User: What surface does this minibinder cover on its target, an MmcQ-like protein from Flavobacteriales?

Target: MTAHDRVVARLRAHCLAKPGTTEELPFDDRTLVFKVGGKMFCLLDAFEFEGCGMKCAPDRISELRAEFEGVTTGPYLNPKHWNSVHPEPFGDVPWEIFLDLVDHSYALVWQGLTKKVKLAIEERESGDEAFAT

Starting binder: HLKKYTPEEAAELNKILAKRMKEAIEKLKQFPDYLDIDLDFQEKLAEAAEKGEANSPKAIAMAQRGLGMLLGMIEMSKQLEKERDEEEDDDDNQ

The predicted pose of the binder on its target:
């Protein structure tokens, strides 16, 4: 297992630990997309990982792009709401800050889900735990 | 990593890509903005491909990925709309 594969595996574990997270390849055979409630919160190239697309509060976007060279626009999602974030060693964003930004993206997407969708996810997670012995 | 094309291959591919991207963009416009897509960027990519202004291997690869994203976003939008319709049915039962 390469060092690249270990980094991707660590990120996948972090995302999948979040309630209601699914992992899909909706665009091609290499772009991993993590979703909650059918909406994306983290996108990455699983073969040539250098960072992730993730949602960001408008107030924070320009500050992060000014602080880190590794925080830029992406070419496909609304640059007013989405960053491309490149953690060490691929960019200058420390790994712990990178994971905090993933958490931020998940929280923003979660906040936009309806109460019915949130409740359905929570009931499903509780049912899965009751079945796991 | 990047496939190289002859000028003739690039021209034909760009014509196909531009047509498909424009069709996908028009389809996406029929949905509410569920996914926060940068359609201005996608329209510019399709226009550059149509005009033959994006013939480098990198530009063609970007357009191909853009089309893949548009198609995947259409499918995601369909699923989100289906879930919204199911919510309305549940509300009627209360």
């Amino acid at each position: 297992m390469t060092a690249h594969d270990r980094v991707v595996a660590r990120l996948r574990a972090h995302c999948l630990a979040k309630p209601g997270t699914t992992e899909e390849l909706p665009f091609d055979d290499r772009t991993l997309v993590f979703k909650v409630g059918g909406k994306m919160f983290c996108l990455l190239d699983a073969f040539e990982f250098e960072g992730c697309g993730m949602k960001c509060a408008p107030d924070r976007i320009s500050e992060l792009r000014a602080e880190f060279e590794g925080v830029t626009t992406g070419p496909y999602l609304n640059p007013k709401h989405w960053n491309s974030v490149h953690p060490e060693p691929f960019g200058d964003v420390p790994w712990e800050i990178f994971l905090d930004l993933v958490d931020h993206s998940y929280a923003l997407v979660w906040q936009g889900l309806t109460k019915k969708v949130k409740l359905a996810i929570e009931e499903r997670e509780s049912g899965d735990e009751a079945f796991a012995t | 990593h990047l496939k190289k094309y002859t000028p003739e291959e690039a021209a034909e591919l760009n014509k196909i890509l531009a047509k498909r991207m424009k069709e996908a963009i028009e389809k996406l416009k029929q949905f509410p903005d569920y996914l926060d897509i940068d359609l201005d960027f996608q329209e510019k990519l399709a226009e550059a491909a149509e005009k033959g202004e994006a013939n480098s291997p990198k530009a063609i690869a970007m357009a191909q990925r853009g089309l893949g994203m548009l198609l995947g976003m259409i499918e995601m939008s369909k699923q989100l709309e289906k879930e919204r319709d199911e919510e309305e049915d549940d509300d009627d039962n209360q």

Expert: It covers the target loops around F27 and Y76, with nearby strands, and reaches K116. A binder loop runs along target Y76 to N78, while the binder's third helix crosses F27. All structures and binding effects here are computed estimates, untested by experiment. Each design makes changes to the parent, the best binder so far.

User: Is R65M with M69Y deleterious to binding?

Expert: Yes, severely, by prediction. Binder R65 forms salt bridges with target D28 and D45, and M69 rests against target F27 and Y76. The variant has no reliable pose, and either change could be responsible.

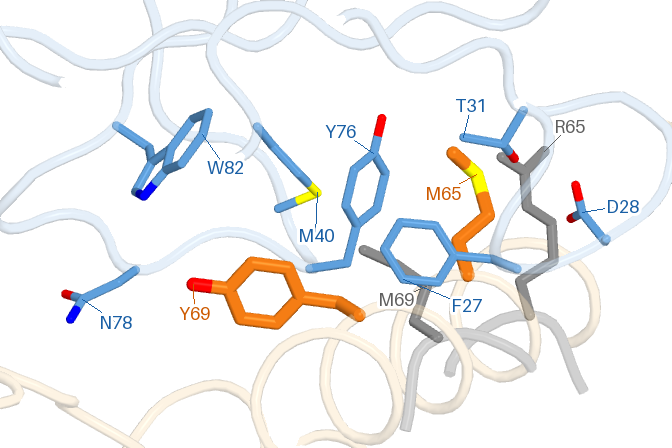
R65M and M69Y near target F27, D28 and Y76, with old side chains gray, new ones orange and target residues blue. Each close-up shows one of several predicted models, with close polar atoms joined by dashes; the description keeps to bonds found in a majority of the models.

User: Does L35A with R65K represent an improvement?

Expert: No, a predicted regression. Binder L35 only grazes target L77. Lysine keeps the charge at 65 but may not reproduce arginine's hydrogen bonding, though the pose is too uncertain to tell.

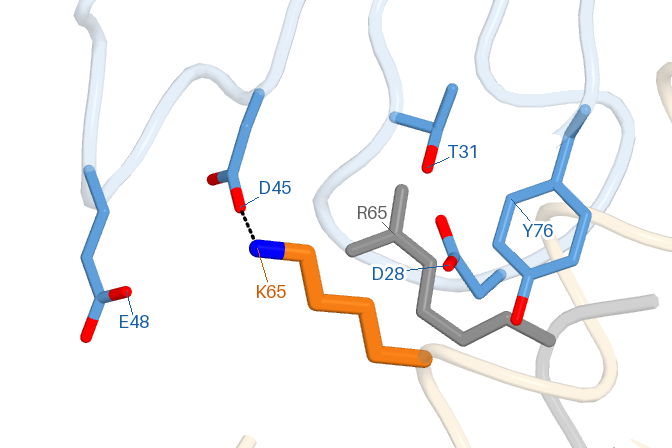
R65K beside target D28, T31 and D45.

User: Do H1Y and D38M push affinity up or down?

Expert: Far down, the prediction says. Binder H1 has no stable contact, whereas D38 pairs with the backbone of target Y76 and touches L77 and P79. That makes D38M the likelier cause, although no dependable pose emerges.

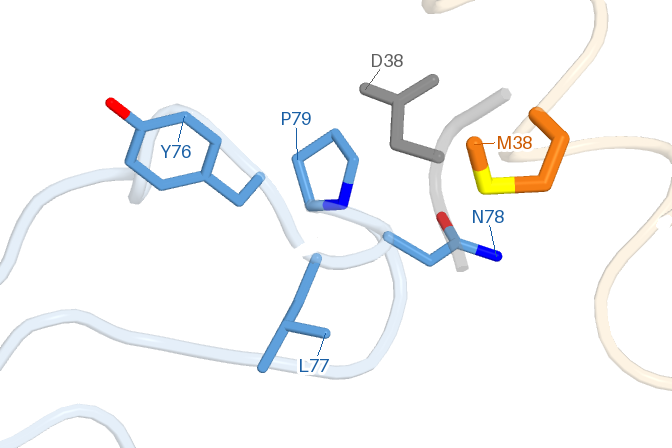
D38M overlaid on the parent's pose, beside target Y76 to P79.

User: Are D36N and F41H harmful?

Expert: Yes, predicted binding is far worse. Binder D36 hydrogen-bonds to target N78, H81 and W82, while F41 lies against target P75 and Y76. Losing either charge or hydrophobic surface could matter, but the variant cannot be placed reliably.

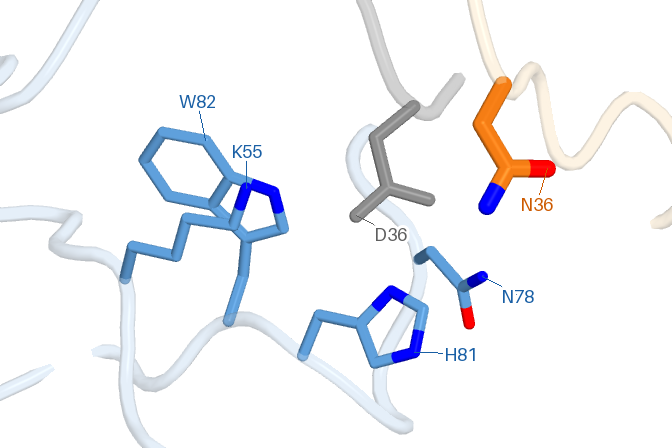
D36N overlaid on the parent's pose, near target N78, H81 and W82.

User: Is R65N with E86K an improvement?

Expert: No, a large predicted regression, with no trustworthy pose. Neutral asparagine cannot keep arginine's salt bridges, and lysine at 86 might repel target K116.

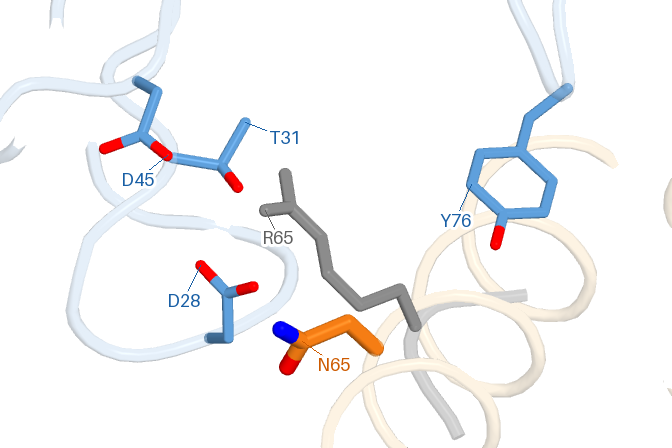
R65N near target D28, T31 and D45.

User: Which way do L35D and M76T move affinity?

Expert: Up, by prediction, so this design becomes the parent. Where leucine made little contact, binder D35 hydrogen-bonds to target N78 and H81, taking over H81 from binder D36. T76 trades packing against target P26, F27 and M40 for a hydrogen bond to target K35. Either polar replacement may help.

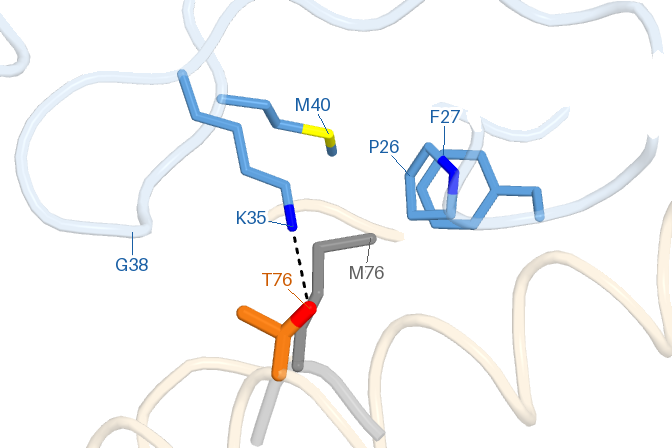
M76T among target F27, K35 and M40.

User: Is I37V with G72D deleterious?

Expert: No, it is predicted to be advantageous, and both changes carry forward. Valine, like isoleucine, only skims the target. Binder D72 reaches beyond glycine to meet target P26 and F27 and form a salt bridge with K35, which loses its bond to binder T76. The charge pair plausibly explains the gain.

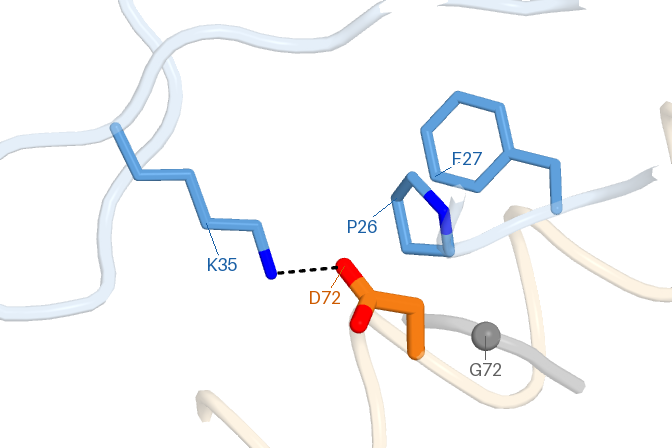
G72D beside target P26, F27 and K35.

User: Does V37Y with T76Q improve binding?

Expert: No, modelled binding falls sharply. Both positions make only glancing contact before and after, which explains little. Elsewhere, binder D35 loses a hydrogen bond to target N78, and D36 its packing against target W82.

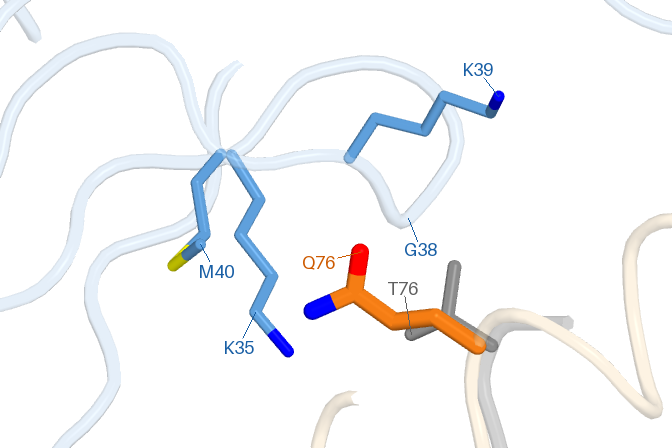
T76Q near target K35, K39 and M40.

User: I'd welcome your opinion on whether M73Q with D85A pushes affinity up or down.

Expert: Up, as computed, making this the new parent. Glutamine lies against target M40 as methionine did, and position 85 has no lasting contact either way. Binder E87 gains packing with target T114 and a hydrogen bond to the K115 backbone, so the benefit may be indirect.

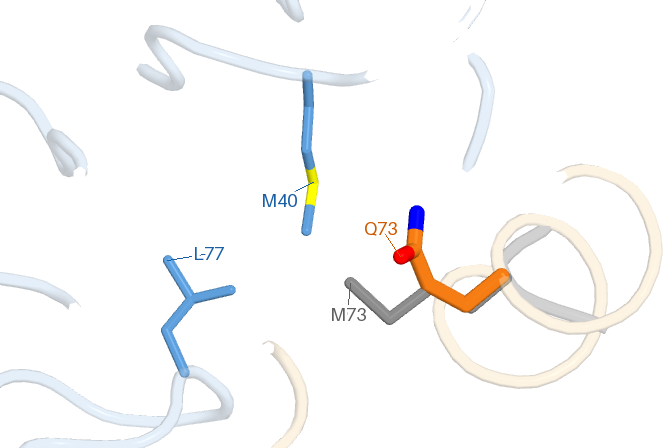
M73Q beside target M40 and L77.

User: Do D36W and F41M hurt binding?

Expert: Yes, they are predicted to. Tryptophan adds packing against target F27, M40 and L77 but gives up aspartate's salt bridge to K55 and hydrogen bond to W82. Binder M41 keeps phenylalanine's partners, suggesting that the polar losses outweigh the added bulk.

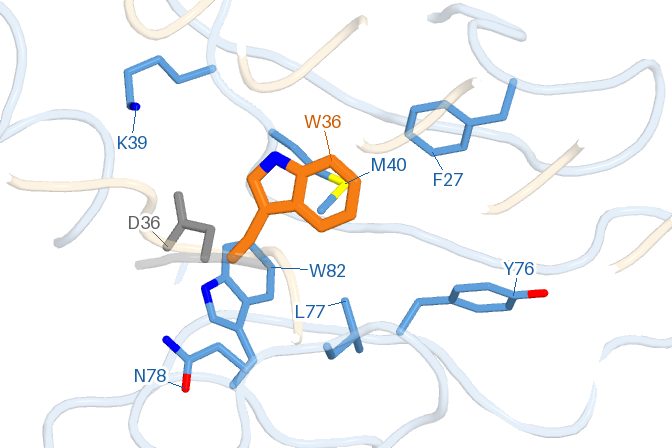
D36W among target F27, M40, L77 and W82.

User: Is D35Q with E83D better than the parent?

Expert: No, far worse in the prediction. Binder D35 hydrogen-bonds to target H81, and E83 touches target V117. Altered side-chain lengths could disturb both, but the new pose is unresolved.

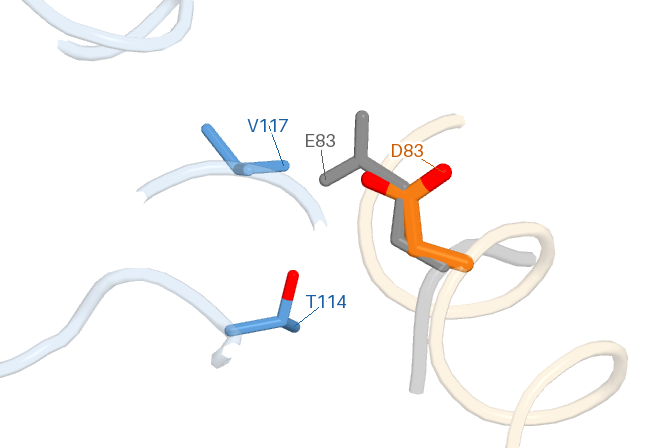
E83D near target T114 and V117.

User: Do D38N and D72H raise or lower affinity?

Expert: They lower predicted affinity. Binder N38 keeps aspartate's contacts and adds a hydrogen bond to the target P75 backbone. H72 replaces the salt bridge to target K35 with a hydrogen bond, and binder D36 loses its bridge to target K55. Weaker charge pairing is a plausible cause.

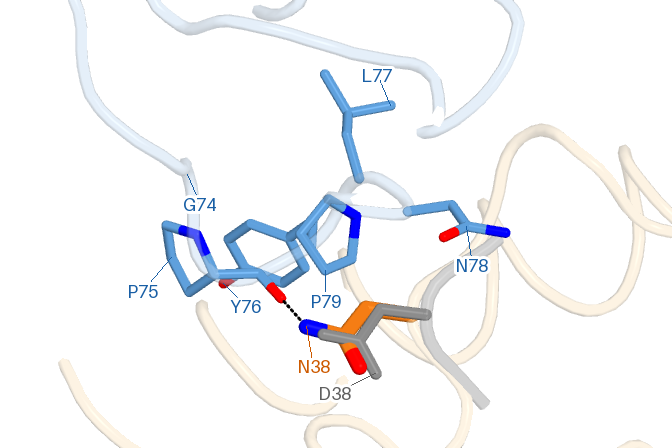
D38N alongside target P75, Y76 and P79.

User: Is D36E with D72G deleterious?

Expert: Yes, the expected loss is large. Glutamate keeps the bonds to target K55, N78 and W82, though not the packing against W82. Glycine gives up the salt bridge to target K35 and scarcely reaches F27, which may be the greater cost.

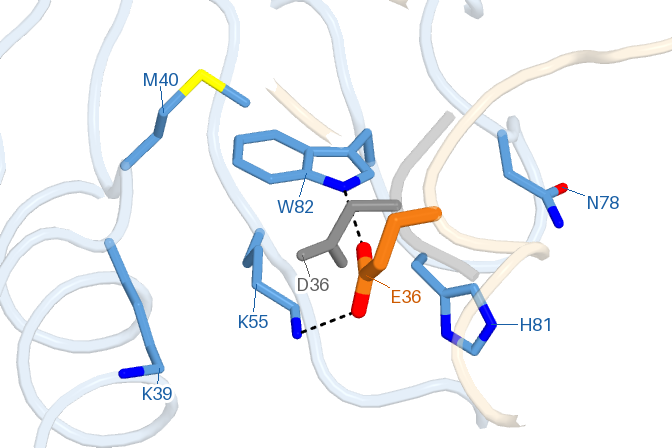
D36E near target K55, N78 and W82.

User: Does F41Q with R84Y represent an improvement?

Expert: No, a computed regression. Glutamine exchanges packing against target Y76 for a hydrogen bond to its backbone. Tyrosine meets target T114 more fully than arginine did, but binder E87 loses its bond to target K115. An aromatic ring probably suits position 41 better.

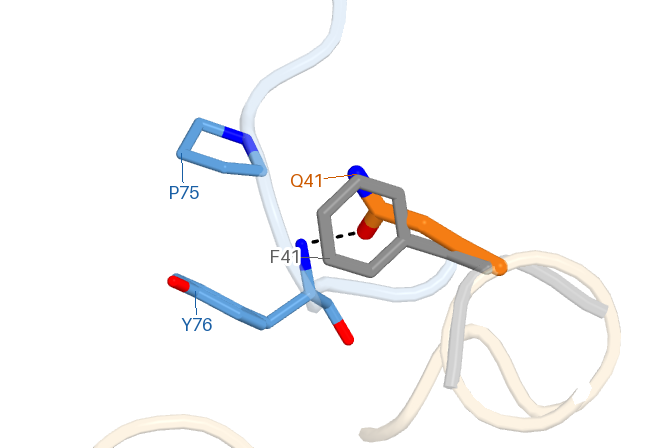
F41Q beside target P75 and Y76.

User: Where do D38P and E83R take affinity?

Expert: Steeply down, by prediction, leaving no credible pose. Proline lacks a backbone NH and restricts the loop, possibly disrupting its pairing with target Y76. E83R also reverses a charge beside target V117.

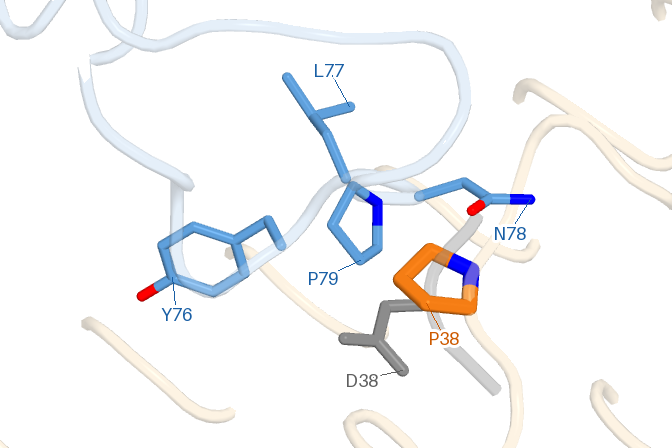
D38P alongside target Y76 to P79.

User: Is M62Y with M69I damaging?

Expert: No, it is predicted to be about neutral, and the parent stays. Binder Y62 keeps the backbone hydrogen bond to target Y76 and adds packing there. I69 still touches target F27 and Y76 but loses L77, so the effects may offset each other.

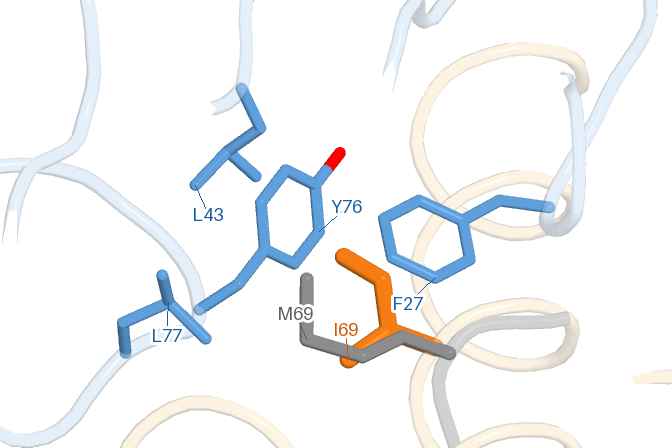
M69I among target F27, Y76 and L77.

User: Does F41T with G68L improve binding?

Expert: No, predicted binding is much poorer. Threonine loses phenylalanine's hold on target P75 and Y76. Leucine presses against target F27, which glycine only brushed, and its bulk might shift the binder, since binder D35, D38 and R65 also lose contacts.

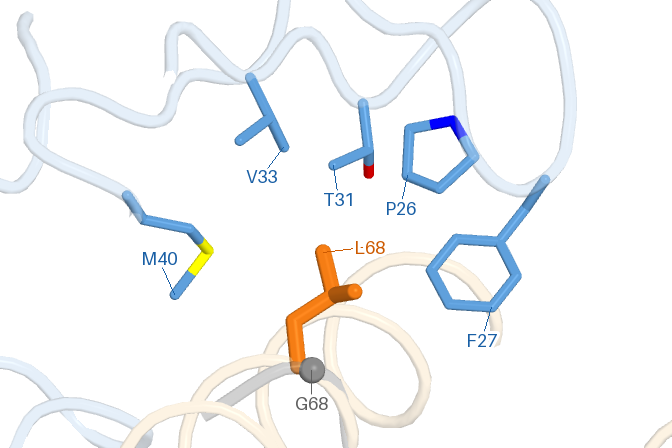
G68L near target P26 and F27, with the parent overlaid on the variant's pose.

User: Do D36M and E87Y push affinity up or down?

Expert: Far down, as modelled. Methionine gains packing against target M40 and L77 but forfeits the K55 salt bridge and W82 hydrogen bond. Tyrosine loses glutamate's contacts with target T114 and K115. Both changes may contribute.

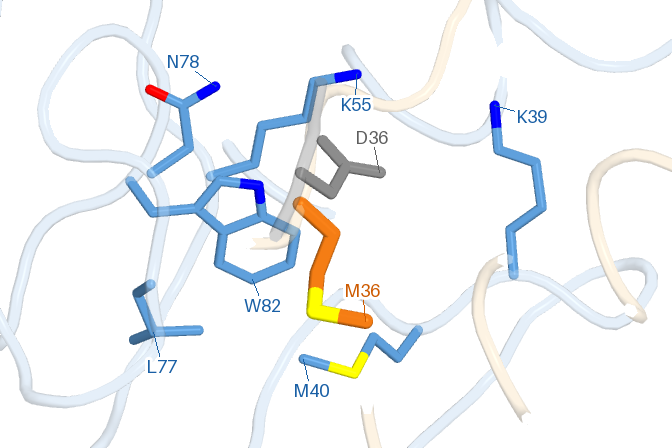
D36M among target M40, K55, L77 and W82.

User: Which design is best overall?

Expert: The one carrying L35D, I37V, G72D, M73Q, M76T and D85A. It is predicted to bind far better than the start, with a confidently modelled interface.

Its sequence: HLKKYTPEEAAELNKILAKRMKEAIEKLKQFPDYDDVDLDFQEKLAEAAEKGEANSPKAIAMAQRGLGMLLDQIETSKQLEKERAEEEDDDDNQ

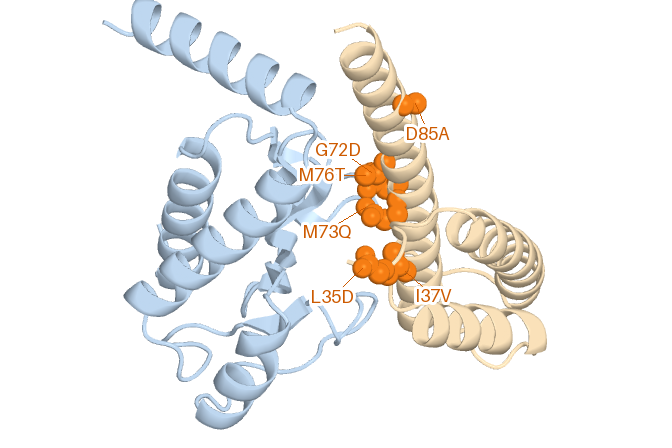
The final complex, with the target pale blue, the binder pale orange and side chains that differ from the start as orange spheres.

User: What does this target want from a binder?

Expert: The predictions favor hydrophobic packing bordered by matched charges, although paired changes leave individual contributions uncertain. In the binder loop, they favor aspartates: at 35 for target N78 and H81, at 36 for target K55 and W82, and at 38, whose backbone pairs with target Y76.

On the helices, they favor phenylalanine at 41 against target P75 and Y76, and a hydrophobic side chain at 69 against target F27 and Y76. Around these, arginine at 65 meets target D28 and D45, aspartate at 72 meets target K35, and glutamate at 87 meets the target K115 backbone. Positions 62 and 73 appear more tolerant.

The predictions argue against replacing binder R65, shrinking F41, putting proline at 38, or trading the interface aspartates for neutral side chains, even ones that add contacts.